# Designing a minibinder against a bacterial lactoylglutathione lyase

The target was a bacterial lactoylglutathione lyase, or glyoxalase I, an enzyme that helps detoxify methylglyoxal. The site was a stretch of β-strands and adjoining loops, where aromatic and aliphatic side chains lay among polar and charged ones.

Target sequence: MKPTHFDLTVNDLAQARAFFERVLGWRFERFQMPFEYYLITAGPGTEPGINGGMGSIKDAALSGGRPMTQVTVAVADLDQTVGRVQANGGRILEPRMPIPGIGWYATCAEPGGLAFGLLQEDASAGLSLP

Starting binder, 76 residues: SKITKKEAKKKLKDRRDYLKRKFPKVSQDFIDENMDFVEEAVLKLLESMGGNVEKRDFRYLLVPVNKYMVKLLDKQ

Co-folded model of the target and the binder:
């Protein structure tokens, strides 16, 4: 199972954008929410690799006040994968939540505390909750 | 494959409906007002990128949207 997305959490959004634009040629598009967030286009769609997002350390409680990178892995069965996380000494940081019409998302940590995301695609997620 | 405005609106409507079911004690007008803001932000993003957003990347955009809205409504 390969990472399919990455999220950067940084101290200074303007400085980080300028740095990655100059060093890696990444493009950033502002998502105009009440929290500052950018979509990252890391290369052309024909090139292998993944795209990402970037937000501020002040909006990311899971960062513990430090810059971080979190990968997300697409999985076939989120509940089964979460069960394996827990059986192998990992923790659930944010429980399974529906992304309505898209799938199921959870945030986990390995035993040493490194956070990562899991997404199960499911077009029916969240569409029939009571 | 690229996400269309129509598909994006559909996914956001699914989100709006979900939030109303999950938070039945929160004013429907309050949920609608905040989701109208989110929809405008998403559509502006798609326009600024010329519609050049892969469906895969759009899926991951909805994760922070989901977290923001749940946190906002939990405090009501």
């Amino acid at each position: 199972m390969k990472p399919t997305h990455f999220d950067l959490t940084v101290n200074d959004l303007a400085q980080a954008r300028a740095f990655f634009e100059r060093v890696l040629g990444w493009r950033f598009e502002r998502f105009q929410m009440p929290f500052e967030y950018y979509l990252i286009t890391a290369g052309p769609g024909t090139e292998p690799g993944i795209n990402g997002g970037m937000g501020s350390i002040k909006d990311a409680a899971l960062s513990g006040g430090r810059p971080m990178t979190q990968v997300t892995v697409a999985v076939a069965d989120l509940d089964q994968t979460v069960g394996r996380v827990q059986a192998n000494g990992g923790r659930i940081l944010e429980p399974r939540m529906p992304i309505p019409g898209i799938g199921w998302y959870a945030t986990c940590a390995e035993p040493g505390g490194l956070a990562f995301g899991l997404l199960q695609e499911d077009a029916s997620a969240g569409l029939s909750l009571p | 494959s690229k996400i269309t405005k129509k598909e994006a609106k559909k996914k956001l409507k699914d989100r709006r409906d979900y939030l109303k079911r999950k938070f039945p004690k929160v004013s429907q007008d309050f949920i609608d007002e905040n989701m109208d803001f989110v929809e405008e932000a998403v559509l502006k993003l798609l326009e600024s990128m010329g519609g050049n957003v892969e469906k895969r990347d759009f899926r991951y955009l909805l994760v922070p949207v989901n977290k923001y809205m749940v946190k906002l409504l939990d405090k009501q």

Binder helix 1 lay against the target's loops around Pro100 and Leu127, helix 2 covered the segment from Glu29 to Pro34, and helix 3 ran across the strands. All structures and binding outcomes described here came from computer prediction, not from experiment. Every mutation was in the binder, and each mutant was built on and compared with the current lead, initially the starting design.

## Contacts across the three helices

The first mutant combined p.Ala41Trp with p.Val63Gln, and the modelled interaction got much weaker. Ala41, in helix 2, had rested on the target's Phe31 and Gln32, and Val63, in helix 3, on its Ile99 and Tyr105. The mutant could not be placed reliably on the target. An indole may have been too bulky and an amide too polar for these spots, but the pairing left the blame undivided.

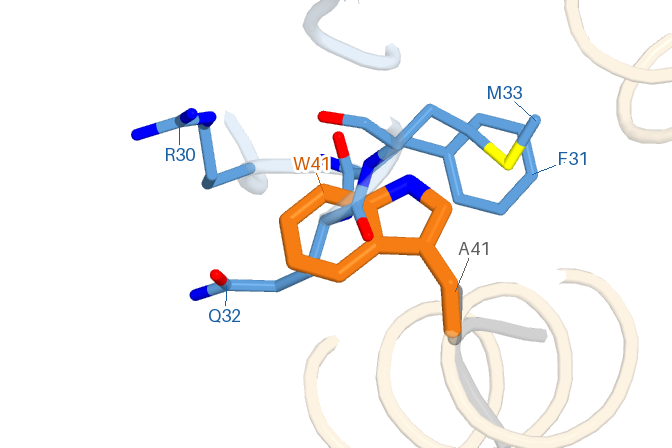
The p.Ala41Trp mutant laid onto the earlier design's pose near Phe31 and Gln32, with the old side chain gray, the new one orange and target residues blue. Throughout, dashed lines are the polar contacts of just the one model drawn; the text follows the consensus of the predictions, so the two can differ.

In helix 1, p.Tyr18Arg with p.Arg21Glu was strongly disfavored by the calculation. Tyr18 had lain against the target's Pro98, Pro100 and Gly126, while Arg21 hydrogen-bonded to the backbone of Gly126 and Leu127. No trustworthy binding arrangement emerged. Aromatic rings pack well on prolines, and glutamate cannot donate hydrogen bonds as arginine does, so either loss could have mattered.

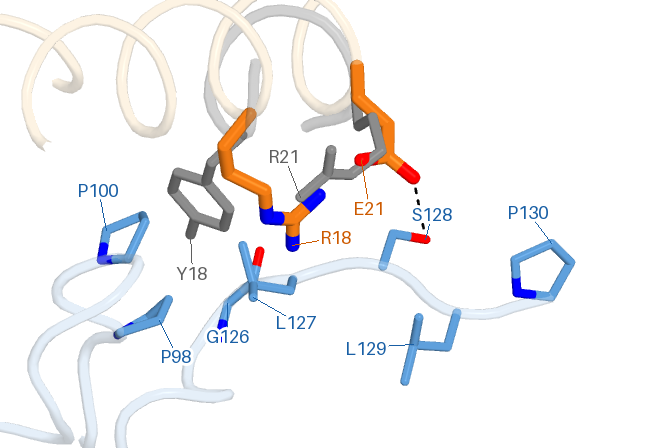
The p.Tyr18Arg and p.Arg21Glu mutations beside target Pro98, Pro100, Gly126 and Leu127.

Pairing p.Phe37Asn with p.Leu45Pro in helix 2 was predicted to diminish binding. Phe37 had covered the target's Met33 and Pro34, whereas asparagine found no lasting partner. Of Leu45's target neighbors, Glu29, Phe31 and Leu39, proline kept only Phe31, and binder Ser48 lost its hydrogen bond to Glu29. Reduced nonpolar packing and a proline-strained helix were both plausible causes.

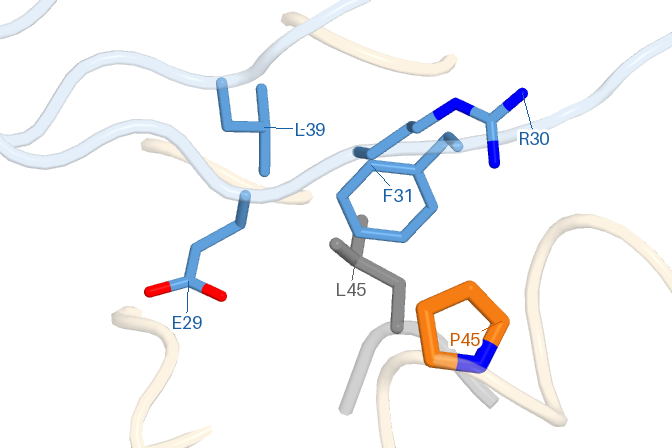
The p.Leu45Pro mutation with target Glu29, Phe31 and Leu39.

With p.Leu45Phe and p.Arg59Gly, the modelled interaction got weaker. Phenylalanine retained leucine's partners, but glycine in helix 3 gave up Arg59's salt bridge to the target's Glu121 and only grazed Ile102. Binder Arg56 took over the salt bridge. Lost packing or glycine's flexibility may have cost more than the charge, though phenylalanine's bulk could also have contributed.

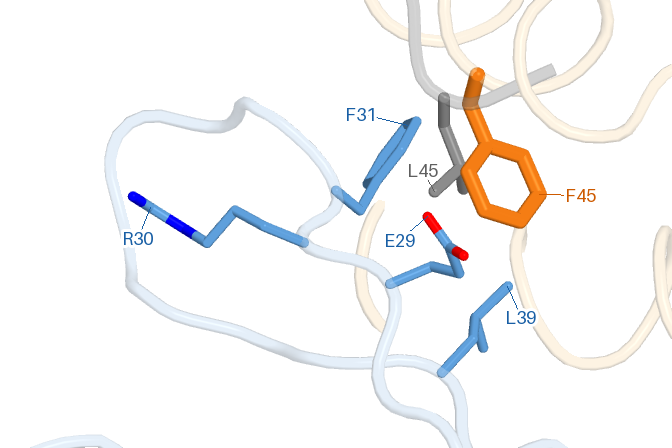
The p.Leu45Phe mutation with target Glu29, Phe31 and Leu39.

## Helix 3 and the target's strands

On its own, p.Asp57Lys was predicted to diminish binding sharply. Asp57 had packed against and hydrogen-bonded to the target's Asn51, and with lysine the model found no dependable pose. A short hydrogen-bond acceptor had become a long, positive donor, which probably suited that contact poorly.

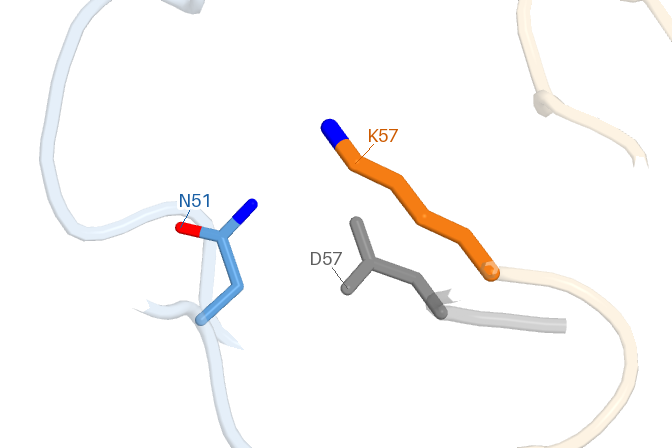
The p.Asp57Lys mutation next to target Asn51.

The calculation favored p.Asn66His, which became the current lead. Asn66 had touched the target's Met97 and Ile99. Histidine packed on Ile99 and Pro100 and hydrogen-bonded to the backbone of Pro98. Its flat ring, with polar nitrogens on the edge, seemed well matched to a nonpolar stretch with exposed backbone.

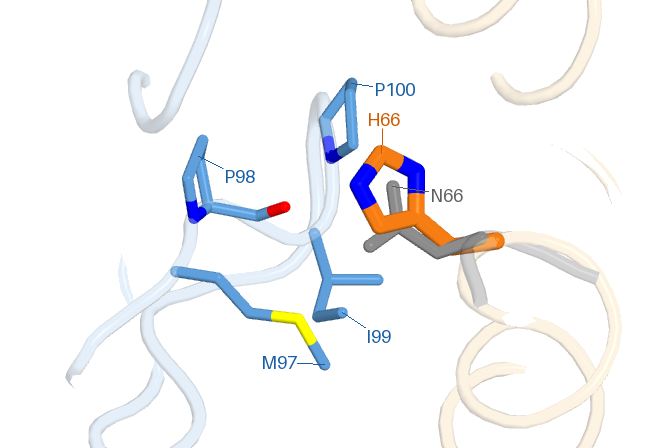
The p.Asn66His mutation along target Met97, Pro98, Ile99 and Pro100.

The modelled interaction got weaker with p.Asp57Pro. Proline made no persistent contact with the target, so the hydrogen bond to Asn51 was gone. Together with the lysine result, this suggested that aspartate made a useful contribution here.

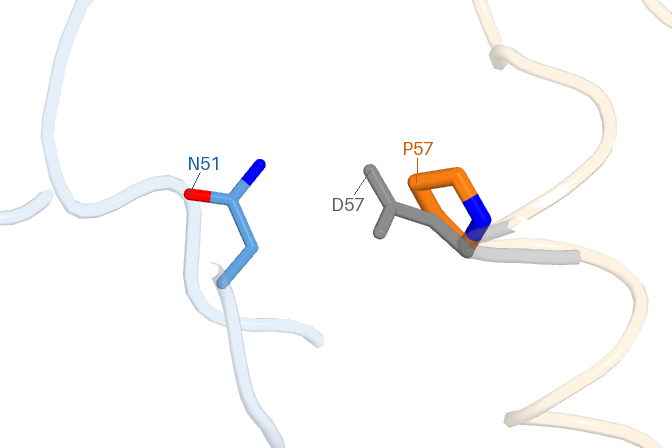
The p.Asp57Pro mutation next to target Asn51.

Next, p.Pro64Lys was predicted to boost binding and joined His66 in the current lead. Pro64 had sat on the target's Phe35 and Tyr37. Lysine left Phe35, kept Tyr37 and reached Asp7 to form a salt bridge. Its hydrocarbon stem and charged tip apparently suited an aromatic residue beside an acid, and removing a proline may also have relaxed helix 3.

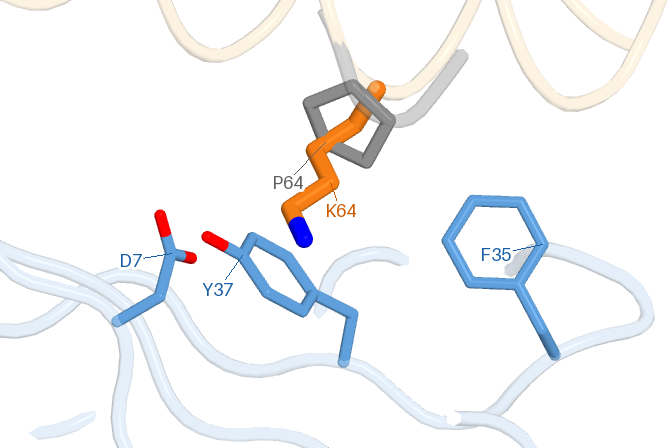
The p.Pro64Lys mutation with target Asp7, Phe35 and Tyr37.

## The edges of the interface

Together, p.Asp14Glu and p.Arg15Met in helix 1 made the modelled interaction stronger, and both were carried into the current lead. Glu14 kept aspartate's contact with the target's Leu127 but not with Pro100. Met15 only brushed Pro100, to whose backbone Arg15 had been hydrogen-bonded. Elsewhere, binder Arg56 met target Thr4 and binder Val70 met target Met97, while other contacts lapsed. The local contacts did not explain the gain, and neither mutation could be credited separately.

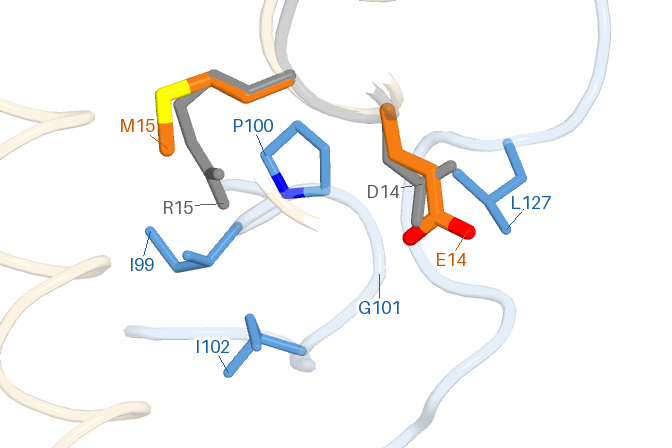
The p.Asp14Glu and p.Arg15Met mutations near target Pro100, Gly101 and Leu127.

The loop mutation p.Asn52Glu left predicted binding essentially unchanged. Asn52 had scarcely reached the target's Arg27, and glutamate formed no steady contact despite its complementary charge. The current lead kept asparagine.

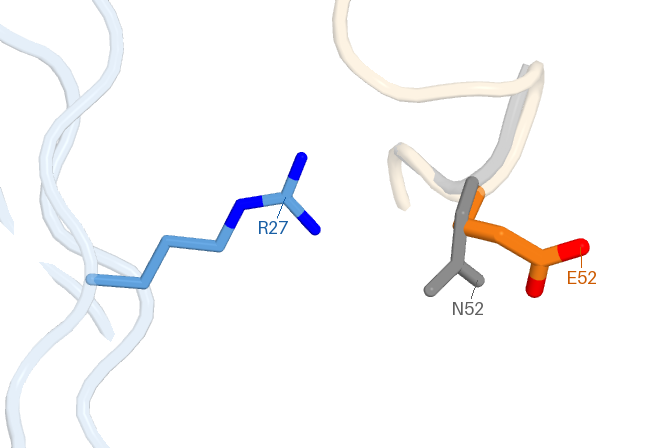
The p.Asn52Glu mutation near target Arg27.

## Packing along helices 2 and 3

The calculation showed no clear preference for or against p.Leu45Met with p.Arg59Tyr, and the pair was not adopted. Methionine held the target's Phe31 and Leu39 but not Glu29. Tyrosine stayed on Ile102, and binder Arg56 again inherited the salt bridge to Glu121. Arginine at 59 thus appeared replaceable, at least with a large side chain in its place and another cation nearby.

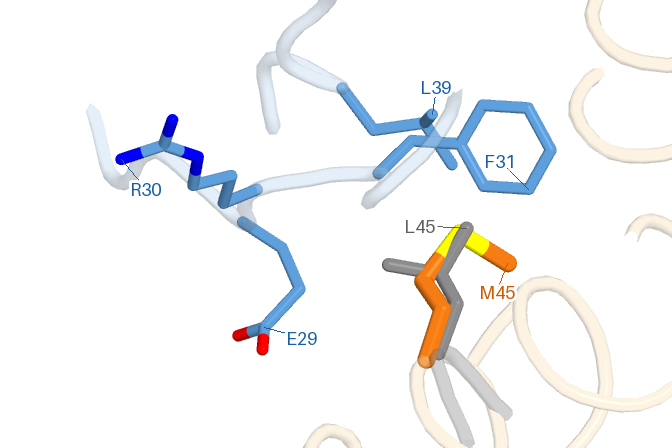
The p.Leu45Met mutation with target Glu29, Phe31 and Leu39.

The single mutation p.Tyr60Trp was disfavored by the calculation. Tyr60 had hydrogen-bonded to the target's Thr4 and packed on Thr4, His5, Thr72 and Leu119. Tryptophan kept His5 and Thr72 and reached Tyr105, but lost Thr4 and Leu119. The larger ring may have fitted this part of the sheet awkwardly.

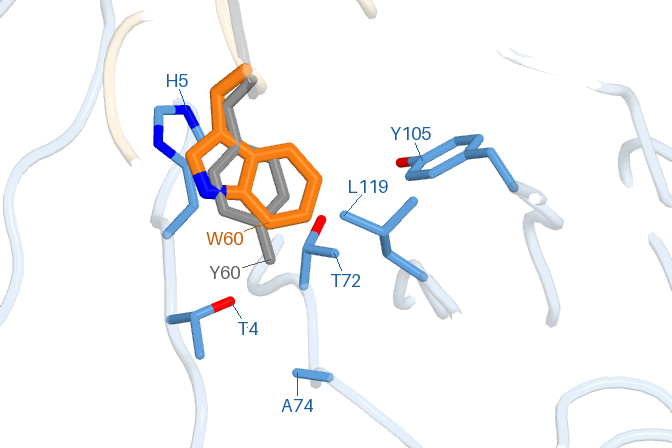
The p.Tyr60Trp mutation among target Thr4, His5, Thr72, Tyr105 and Leu119.

Combining p.Leu62Tyr with p.His66Val made little difference to the modelled interaction. Where Leu62 had touched only the target's Ile102, tyrosine added Ile99, Pro100 and a hydrogen bond to the Pro100 backbone. Valine kept histidine's packing but lacked its bond to Pro98. The changes may have offset each other, or each may have mattered little. Neither was kept.

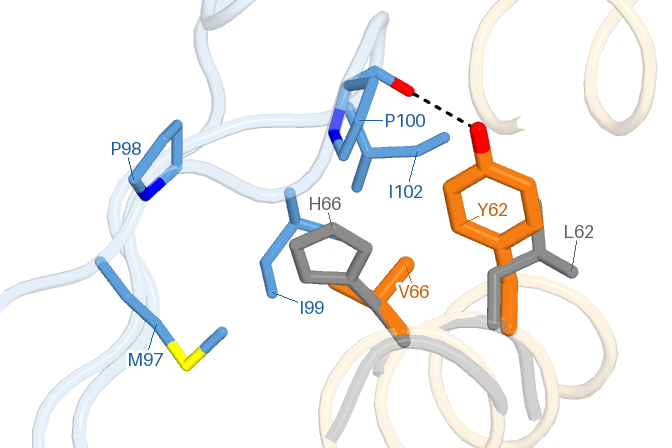
The p.Leu62Tyr and p.His66Val mutations with target Pro98, Ile99, Pro100 and Ile102.

Tested alone, p.Val63Gln was predicted to diminish binding. Glutamine still touched the target's Ile99 and Tyr105, but binder His66 shifted from Ile99 to Met97. Placing a polar amide against this nonpolar patch probably carried a cost. This mutation may therefore have contributed to the first mutant's decline, although that had been larger and on a different background.

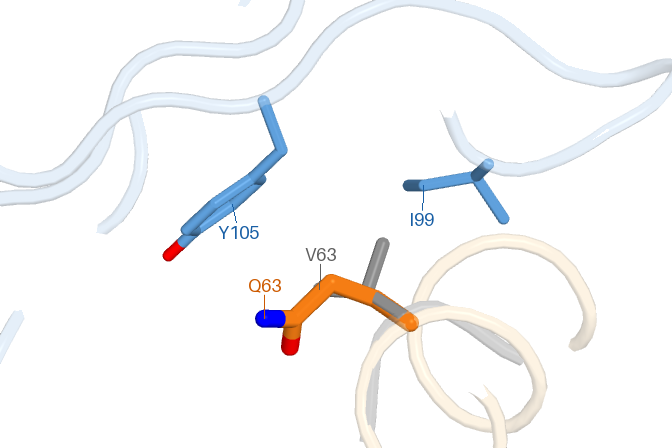
The p.Val63Gln mutation against target Ile99 and Tyr105.

The modelled interaction got weaker when p.Val63Met was paired with p.Lys67Ile. Methionine kept valine's partners. Isoleucine remained on the target's Tyr105 but could not replace Lys67's salt bridge to Glu94. That loss offered one explanation. Another, consistent with the glutamine result, was that position 63 had little room for a longer side chain.

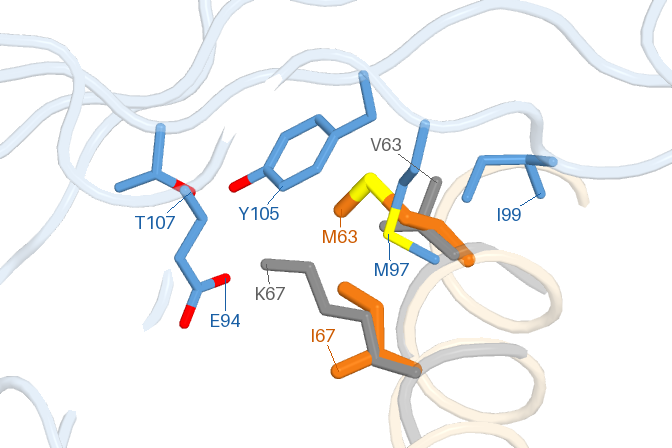
The p.Val63Met and p.Lys67Ile mutations with target Glu94, Ile99 and Tyr105.

Predicted binding held about level with p.His66Met, and histidine stayed. Methionine lost the hydrogen bond to the target's Pro98 backbone but packed along Met97, Ile99 and Pro100. As with valine, the bond appeared dispensable, so histidine's earlier advantage may have owed something to the Pro100 packing that all three shared.

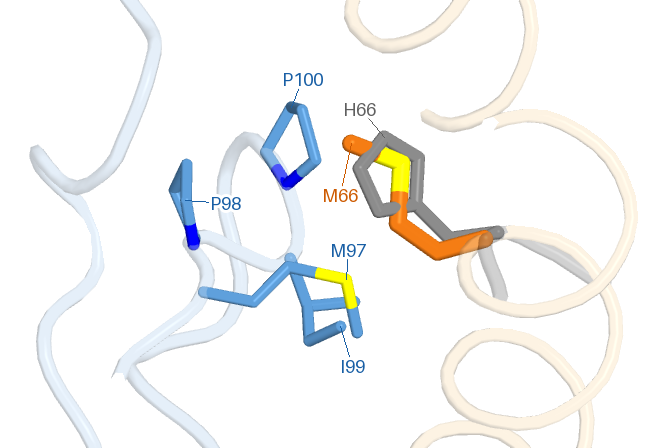
The p.His66Met mutation along target Met97, Pro98, Ile99 and Pro100.

The pair p.Asp29Lys and p.Leu62Met was roughly neutral in the calculation and was not retained. Position 29, in helix 2, had no regular target contact with either charge. Methionine at 62 touched the target's Ile102 as leucine had, a conservative nonpolar exchange.

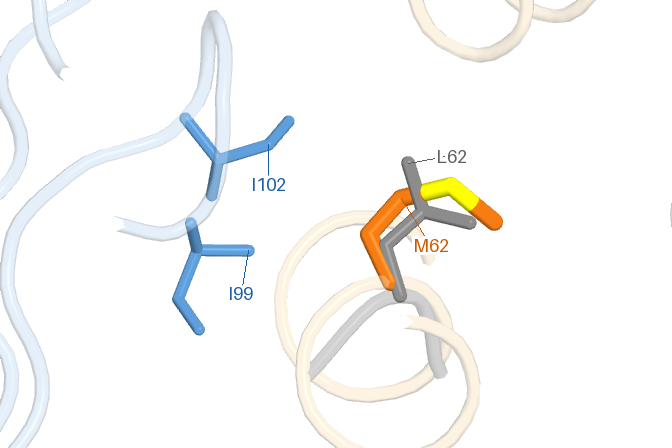
The p.Leu62Met mutation near target Ile99 and Ile102.

With p.Tyr60Asn, the modelled interaction was about as strong as before, and the current lead kept tyrosine. Asparagine touched only the target's His5, giving up the Thr4 hydrogen bond and the other packing. The contacts did not explain why this cost so little. The result did suggest that tryptophan had suffered from its bulk more than from losing that bond.

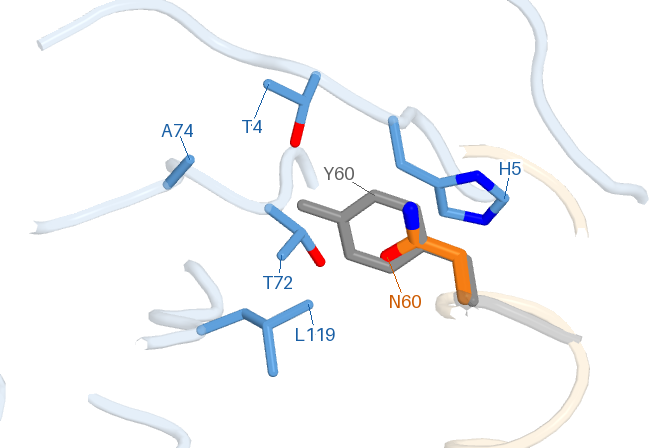
The p.Tyr60Asn mutation with target Thr4, His5, Thr72 and Leu119.

The mutation p.Leu61Ile had no appreciable effect on predicted binding and was not carried forward. Isoleucine kept leucine's contact with the target's Phe31 and added Leu39. Either branched aliphatic side chain seemed adequate for this nonpolar surface.

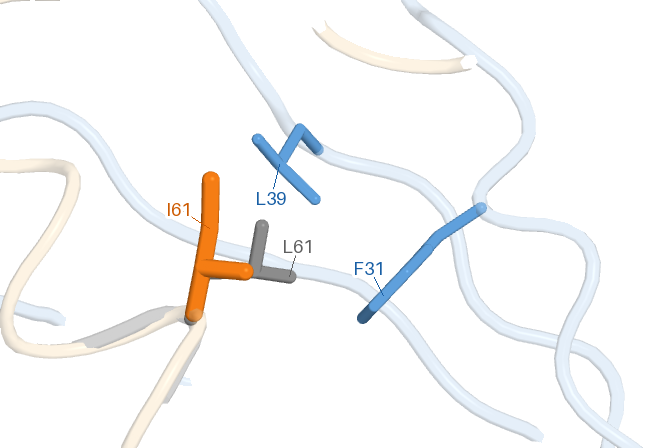
The p.Leu61Ile mutation against target Phe31 and Leu39.

## The assembled interface

The best design overall carried p.Asp14Glu, p.Arg15Met, p.Pro64Lys and p.Asn66His. Its modelled interaction was much stronger than that of the starting design, and its interface was predicted with confidence.

Final sequence: SKITKKEAKKKLKEMRDYLKRKFPKVSQDFIDENMDFVEEAVLKLLESMGGNVEKRDFRYLLVKVHKYMVKLLDKQ

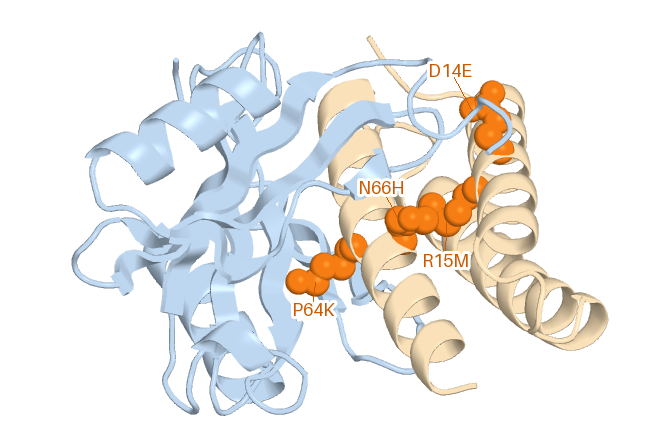
The whole final complex, with the target pale blue, the binder pale orange and side chains that differ from the start as orange spheres.

## What the target wants from a binder

The predictions favored a helix 3 that combined nonpolar packing with well-placed charges. The clearest preferences, each tested singly, were aspartate at binder position 57 for the target's Asn51, compact nonpolar valine at 63 for Ile99 and Tyr105, and lysine at 64 for Asp7 and Tyr37. At 66 they favored a side chain that packed on Ile99 and Pro100, with histidine and methionine doing similarly well. Lys67 opposite Glu94 looked worth keeping, though it was only changed in a pair. The target's Glu121 found an arginine partner at either 59 or 56.

On helix 1, the predictions favored keeping Tyr18 against the target's prolines and Arg21 on the Gly126 backbone, along with the Glu14 and Met15 combination. On helix 2, they favored nonpolar cover for the target's Phe31, Met33, Pro34 and Leu39, supplied by Phe37, a small Ala41, and leucine or methionine at 45. All of this evidence came from paired mutations. Binder positions 29, 52, 61 and 62 tolerated the replacements tried, and 60 accepted a smaller residue.

The calculations argued against lysine or proline at 57, tryptophan at 60 and glutamine at 63. Less certainly, they argued against tryptophan at 41, proline at 45, glycine at 59 and methionine at 63. Extra contacts alone did not ensure stronger predicted binding, and side chains whose size and polarity matched their patch of the target generally fared best.